# Designing a minibinder for a DUF982 protein

Our target is a DUF982 domain-containing protein from Hyphomicrobiales.

Target sequence: MDYLHFFSPVRISRGQGHPVEEVDNVAEAMVFLRKWPTGRRGPVYQCALNCCAAALSGQMSAEEARKAFTGFARITRLLDDDMALPVAGENRADIYALRR

Starting binder: MKKALKAIKKAIKAIKKAIREGITEVSDDVVQAVGDVTKELKANSSSEVVRKWDIRVNAAFAKYLEEGGPAIVALLNTVKAALKEVRADDRRRN

Folding the sequences together gives this model.
Amino acid sequence: MDYLHFFSPVRISRGQGHPVEEVDNVAEAMVFLRKWPTGRRGPVYQCALNCCAAALSGQMSAEEARKAFTGFARITRLLDDDMALPVAGENRADIYALRR
Amino acid sequence: MKKALKAIKKAIKAIKKAIREGITEVSDDVVQAVGDVTKELKANSSSEVVRKWDIRVNAAFAKYLEEGGPAIVALLNTVKAALKEVRADDRRRN
């Protein structure tokens, strides 16, 4: 039973002084999301949270949740080997939170 | 339910605009509009139809957030289908 493991881990880089983390299942993704700063919980965060919660309840596959978590990580510039985005800096997630 | 239907219509407009303008990256306007859709669907989750489409819209949204422009048509189709089915469900309940 592929019970919530991702096909491949999502590699998280928080920057200097933090080791690269590998998130390889939905439960670990939920733990990460629960620690995310409250003021930065915009629609990209909410999508990741909703998909991971749906996967835990059996309403969505682990791979679908991985895609949502990866999208969140990419937009917030957390991916270790992410491609460059046109908008620099981690403030992109703050923009999504503040525009509401 | 009025808020949910309004949000869905606004998201369809935002998605169509991004397509017309040839935007290939994740569009802030699309993200905000679809985010409002999922917020409103969750708020109306007493309906099984609404819960089903909450899941489906979130999945299509996640794909769009990961892939950008290549996933935008699938997102549009999902949101349009949600409008049709949620509206029909609302009429049956009222």
């Amino acid at each position: 039973m592929d019970y919530l493991h991702f096909f491949s881990p999502v590699r998280i880089s928080r920057g200097q002084g933090h080791p690269v983390e590998e998130v390889d299942n939905v439960a670990e993704a939920m733990v990460f999301l629960r620690k995310w700063p409250t003021g930065r919980r915009g629609p990209v965060y909410q999508c990741a949270l909703n998909c991971c919660a749906a996967a835990l309840s059996g309403q969505m596959s682990a791979e679908e949740a991985r895609k949502a978590f990866t999208g969140f990580a990419r937009i917030t510039r957390l991916l270790d080997d992410d491609m460059a985005l046109p908008v620099a800096g981690e403030n992109r997630a703050d923009i999504y939170a503040l525009r509401r | 339910m009025k808020k949910a239907l309004k949000a869905i219509k606004k998201a369809i407009k935002a998605i169509k605009k991004a397509i017309r303008e040839g935007i290939t990256e994740v569009s802030d306007d699309v993200v905000q509009a679809v985010g409002d859709v999922t917020k409103e669907l969750k708020a109306n989750s007493s309906s099984e139809v609404v819960r089903k489409w909450d899941i489906r819209v979130n999945a299509a949204f996640a794909k769009y957030l990961e892939e950008g422009g290549p996933a935008i048509v699938a997102l549009l189709n999902t949101v349009k289908a949600a409008l049709k089915e949620v509206r029909a469900d609302d009429r049956r309940r009222n």

Every structure and binding effect here is inferred by computation rather than measured.

## V26R and E67L

In the starting binder, our baseline, loop residue Val26 grazes target Ile75 and Arg92, while Glu67 on helix 3 brushes target Lys67. Where does the V26R/E67L mutant land?

Result: Far below the baseline, by prediction, with no reliable binding pose. Arginine may suit neither hydrophobic Ile75 nor positive Arg92, but either mutation could be responsible.

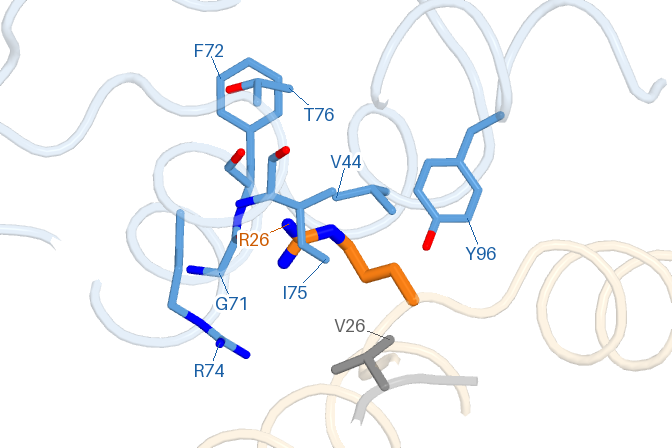
V26R near target Arg74, Ile75 and Tyr96, with the old side chain gray, the new orange and the target's residues blue. Throughout, dashed lines are the polar contacts of just the one model drawn; only those that persist from model to model count as bonds in the text.

## E66A and E67K

Next to Glu67, binder Glu66 rests against target Lys67 and Thr70 and shares a backbone hydrogen bond with Arg74. Do E66A and E67K help or harm?

Result: They severely harm predicted binding, leaving the pose uncertain. Removing two acids and adding a positive charge probably disagrees with this basic patch.

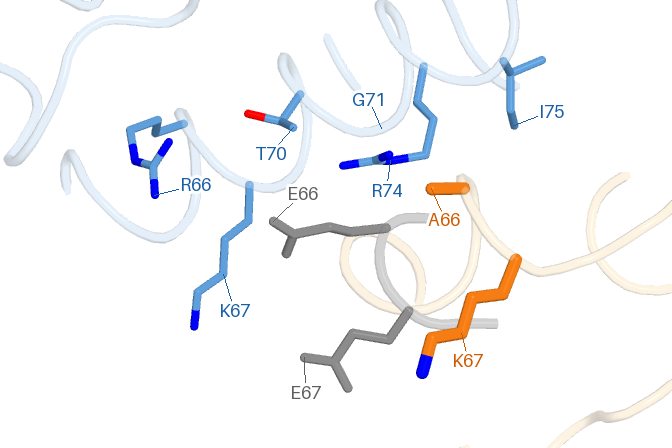
E66A and E67K with target Lys67, Thr70 and Arg74.

## F61Y, E67Q and G68E

Binder Phe61, on helix 3, lies against target Cys47. Glu67 skims target Lys67, and loop residue Gly68 has no steady partner. Do these mutations improve recognition?

Result: No, predicted recognition worsens sharply, and no convincing complex emerges. Burying tyrosine's hydroxyl may be costly, though its effect is not isolated.

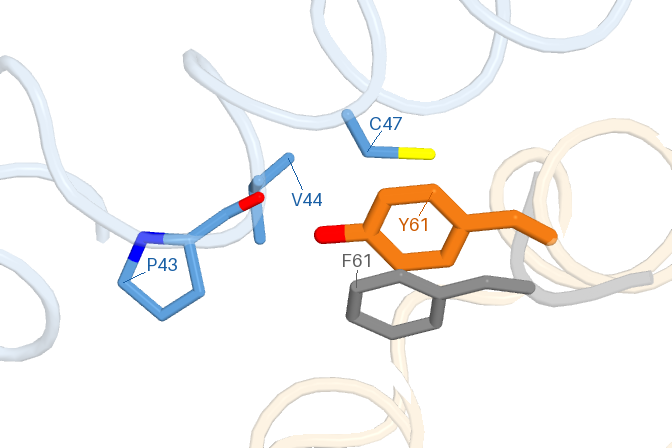
F61Y with target Pro43, Val44 and Cys47.

## F61Y and L65W

One turn beyond Phe61, binder Leu65 nestles among target Val44, Cys47 and Ile75. Is F61Y/L65W affinity-enhancing, affinity-reducing or neutral?

Result: Strongly affinity-reducing, as modelled, with no dependable pose. Two enlarged side chains may overcrowd this hydrophobic patch.

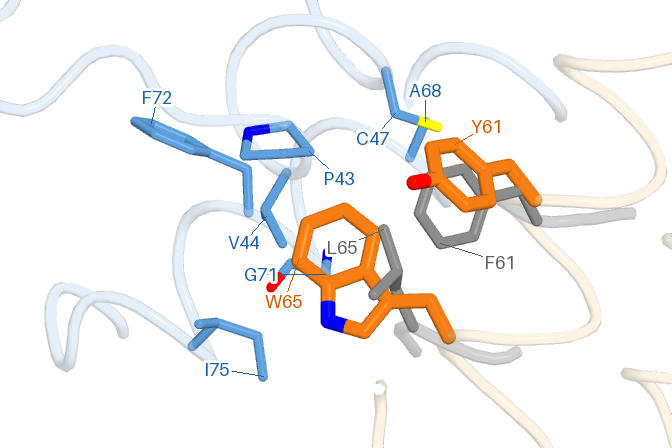
L65W and F61Y with target Val44, Cys47 and Ile75.

## V26A, N58G and F61M

Binder Asn58, on helix 3, hydrogen-bonds to target Asn50. Val26 lightly meets target Ile75, and Phe61 covers Cys47. Will this mutant bind less tightly?

Result: Yes, far less tightly by prediction, and its placement is unresolved. Glycine cannot make that side-chain bond and may loosen the helix, while the other mutations could reduce packing.

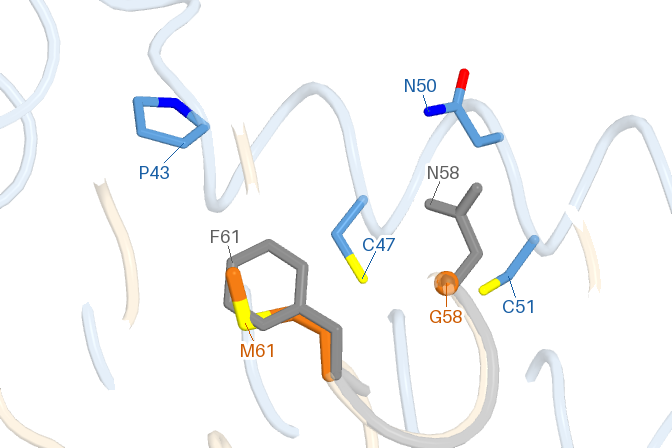
N58G and F61M with target Cys47 and Asn50.

## V31H and D36E

On binder helix 2, Val31 sits against target Pro43, while Asp36 makes no lasting contact. Where does V31H/D36E stand against the baseline?

Result: It is predicted to fall far below. His31 still meets Pro43 and Glu36 remains free, so the contacts leave the drop unexplained. Polar histidine may fit this nonpolar spot poorly.

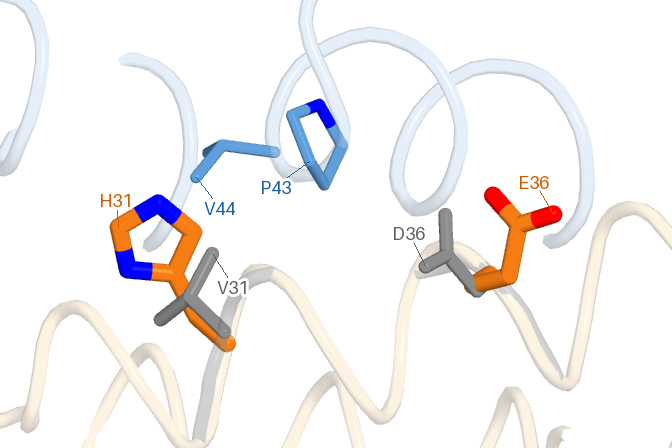
V31H and D36E with target Pro43 and Val44.

## T38D, F61Y and A62E

Binder Thr38, on helix 2, grazes target Asn50. On helix 3, Phe61 and Ala62 meet target Cys47 and Ala68, respectively. Do these mutations help or harm?

Result: They greatly harm computed binding, and no trustworthy pose appears. Glutamate may be too large and charged for position 62, although F61Y is again a suspect.

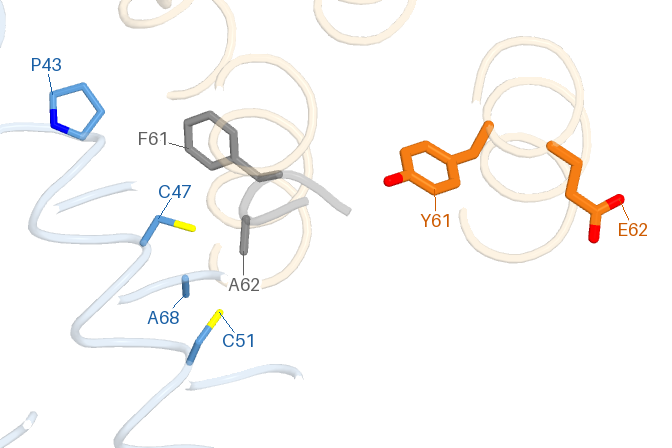
F61Y and A62E with target Cys47, Cys51 and Ala68.

## V31I, D36K and D54F

Binder Val31 contacts target Pro43, but neither Asp36 nor helix 3's Asp54 has a regular partner. Does this mutant recognize the target better?

Result: Yes, predicted recognition improves, and it becomes the baseline. Ile31 reaches target Pro43 and Val44, Phe54 leans on target Asn50, and Lys36 just reaches target Arg100. Added packing plausibly helps, but no single mutation can claim the gain.

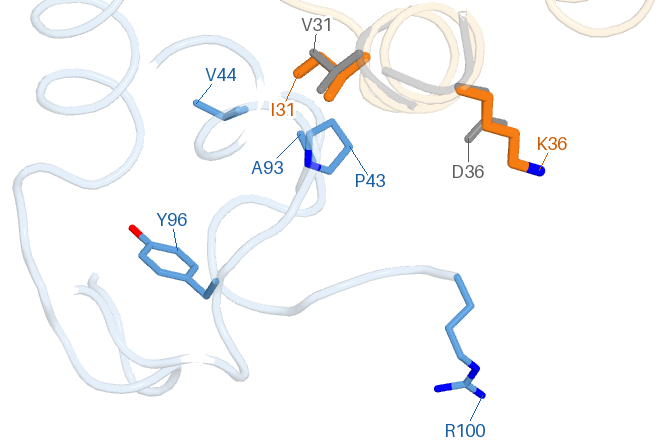
V31I and D36K with target Pro43, Val44 and Arg100.

## A62L and L65G

Binder Ala62 meets target Ala68, and Leu65 covers target Val44, Cys47 and Ile75. Does A62L/L65G raise affinity, lower it or leave it alone?

Result: Predicted affinity falls steeply, and the pose shifts. Leu62 contacts target Cys47, Ala48 and Ala68, while Gly65 only skims Gly71, Arg74 and Ile75. Extra bulk at 62 apparently cannot replace Leu65.

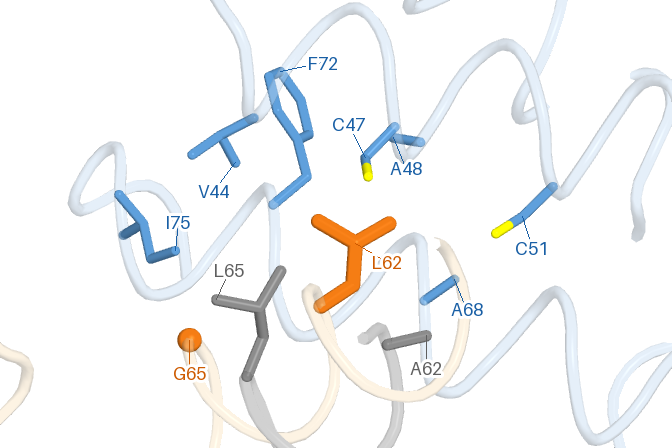
A62L and L65G with target Cys47, Ala68 and Ile75.

## I31E, K36R and L65K

Binder Ile31 and Leu65 converge on target Val44, while Lys36 brushes target Arg100. Will these mutations loosen the binder's grip?

Result: Yes, the expected grip is much weaker, with no credible pose. Charges at 31 and 65 would probably have to shed water against a nonpolar surface.

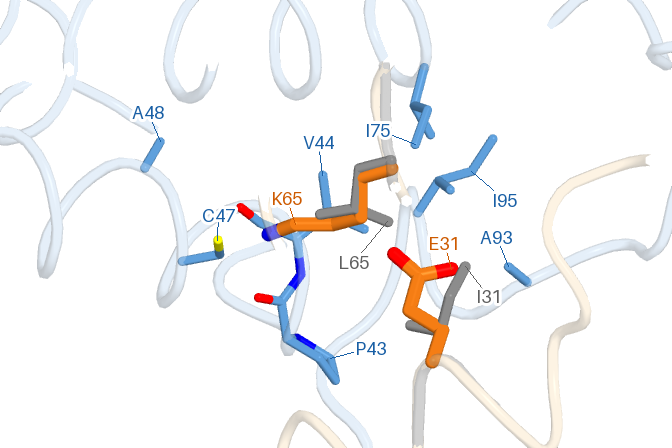
L65K and I31E with target Pro43, Val44 and Ile75.

## D28L, A59M and A62K

Binder Asp28, on helix 2, now grazes target Arg92 and Ala93. On helix 3, Ala59 skims target Cys51, Met60 and Glu64, and Ala62 meets Ala68. Where does this mutant land?

Result: Below the baseline in predicted binding. Yet Met59 packs against target Met60 and Glu64, Lys62 forms a salt bridge with Glu64, and Leu28 brushes target Ile95 and Arg99. Burying lysine or losing Asp28's charge may outweigh these contacts.

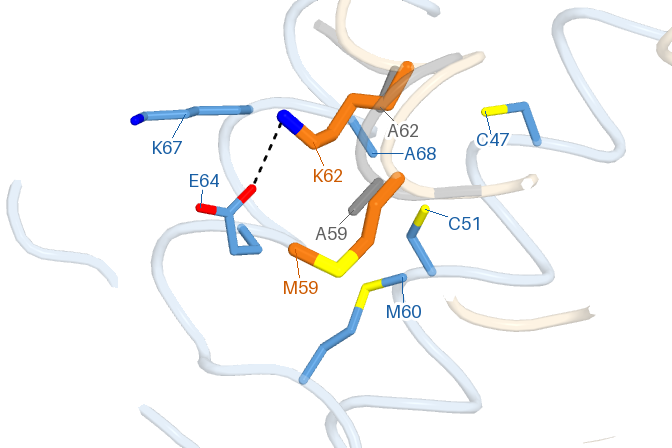
A62K and A59M with target Met60, Glu64 and Ala68.

## E25N, K36R and L65R

Binder loop residue Glu25 has no steady partner, Lys36 grazes target Arg100, and Leu65 occupies the hydrophobic patch. Is this combination helpful or harmful?

Result: Very harmful to predicted binding, with no settled pose. Arginine, like lysine, probably brings an unwelcome charge to position 65.

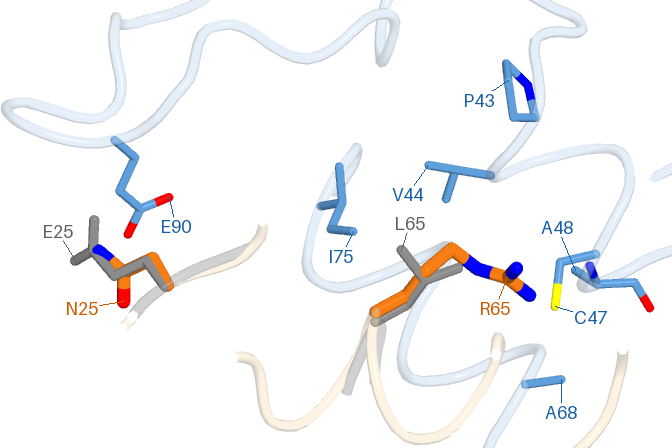
L65R and E25N with target Val44, Ile75 and Glu90.

## Q32E, F54K and E66A

Binder Gln32, on helix 2, brushes target Pro43. Phe54 and Glu66 rest on target Asn50 and Lys67, respectively. Do these mutations improve recognition?

Result: No, predicted recognition is about the same, and the baseline stays. Glu32 and Lys54 lack steady contacts. Ala66 still meets Lys67 and has a backbone hydrogen bond with target Arg74, while binder Glu67 gains a salt bridge to Lys67. Gains may offset losses, and the tolerance of E66A casts suspicion on its earlier companion, E67K.

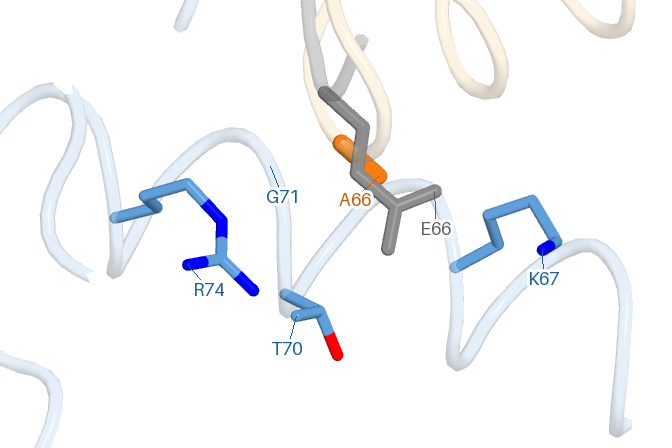
E66A with target Lys67, Thr70 and Arg74.

## A4L and P70K

Binder Ala4, on helix 1, and Pro70, on helix 4, make no sustained target contact. Is A4L/P70K affinity-enhancing, affinity-reducing or neutral?

Result: Affinity-enhancing, by prediction, so it becomes the baseline. Neither new residue engages the target. Elsewhere, binder Gln32 gains a hydrogen bond to target Asp94's backbone, binder Asp28 approaches that like-charged residue, and Leu65 loses its packing against target Ile75. The benefit may be indirect, through the binder's fold.

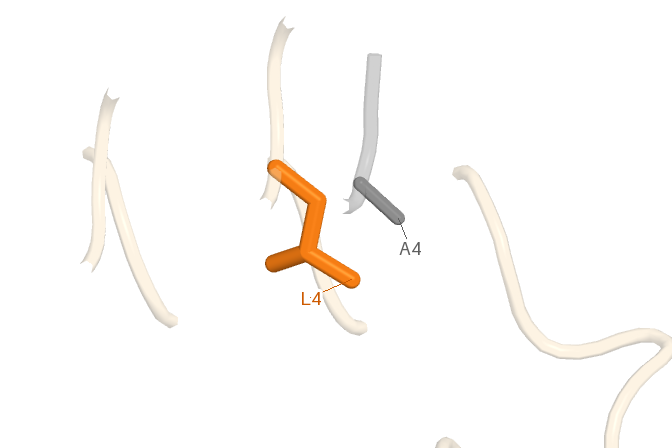
A4L, with no target residue close enough to draw.

## A43K and N94Q

Binder Ala43, on helix 2, and terminal Asn94 also lack regular partners. Will A43K/N94Q bind less tightly?

Result: No, about equally tightly as modelled, and we keep the baseline. Both positions remain free. The contacts with target Asp94 disappear, suggesting that they matter little overall.

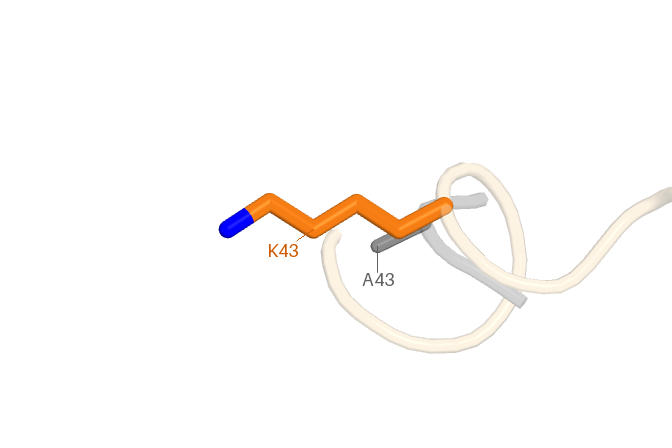
A43K, with no target residue near enough to show.

## K63S, V73D and K80E

Binder Lys63, on helix 3, and Val73 and Lys80, on helix 4, have no persistent target contacts. Where does this mutant fall?

Result: Roughly on par in predicted binding, so the baseline holds. Binder Ser63 hydrogen-bonds to target Lys67, Glu67 forms a salt bridge with it, and Leu65 regains target Ile75, while the contacts with target Asp94 vanish. New contacts need not bring a net gain.

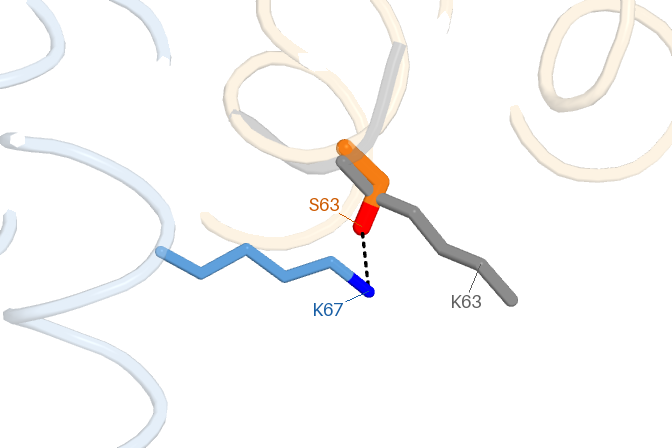
K63S with target Lys67.

## What does this target want?

The best design carries A4L, V31I, D36K, D54F and P70K. It is predicted to bind far better than the start, with a confidently modelled interface.

Final sequence: MKKLLKAIKKAIKAIKKAIREGITEVSDDVIQAVGKVTKELKANSSSEVVRKWFIRVNAAFAKYLEEGGKAIVALLNTVKAALKEVRADDRRRN

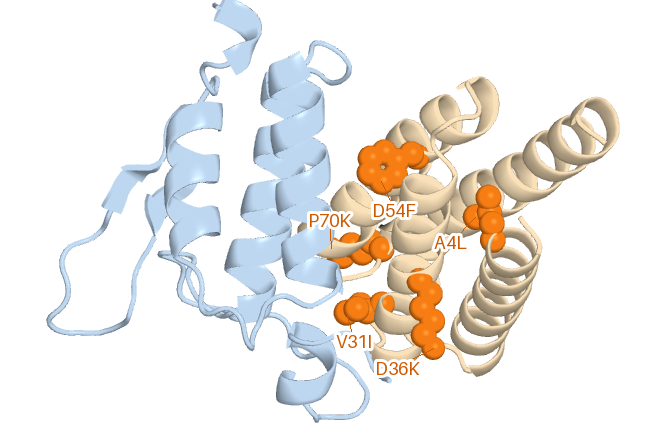
The final complex, with the target pale blue, the binder pale orange and the mutated side chains as orange spheres.

The predictions favor a hydrophobic center: binder Ile31, Phe61 and Leu65 over target Pro43, Val44 and Cys47, with small Ala62 against target Ala68. Alongside, binder Asn58 hydrogen-bonds to target Asn50, and Ile55 packs against target Gln59 and Met60. Phe54 and Glu66 add contacts but appear replaceable.

At the edge, the model places binder Asp28 and Asp29 in salt bridges with target Arg99, while Val26, Asp28 and Gln32 hydrogen-bond to the target's backbone. Leu4 and Lys70 are favored as a pair, despite lying outside the interface.

The predictions disfavor mutants with histidine or glutamate at 31, glycine at 58, tyrosine or methionine at 61, larger residues at 62, or glycine, tryptophan or a positive charge at 65, as well as those replacing Val26 or Glu67. Because every mutation comes with others, each of these preferences remains an inference.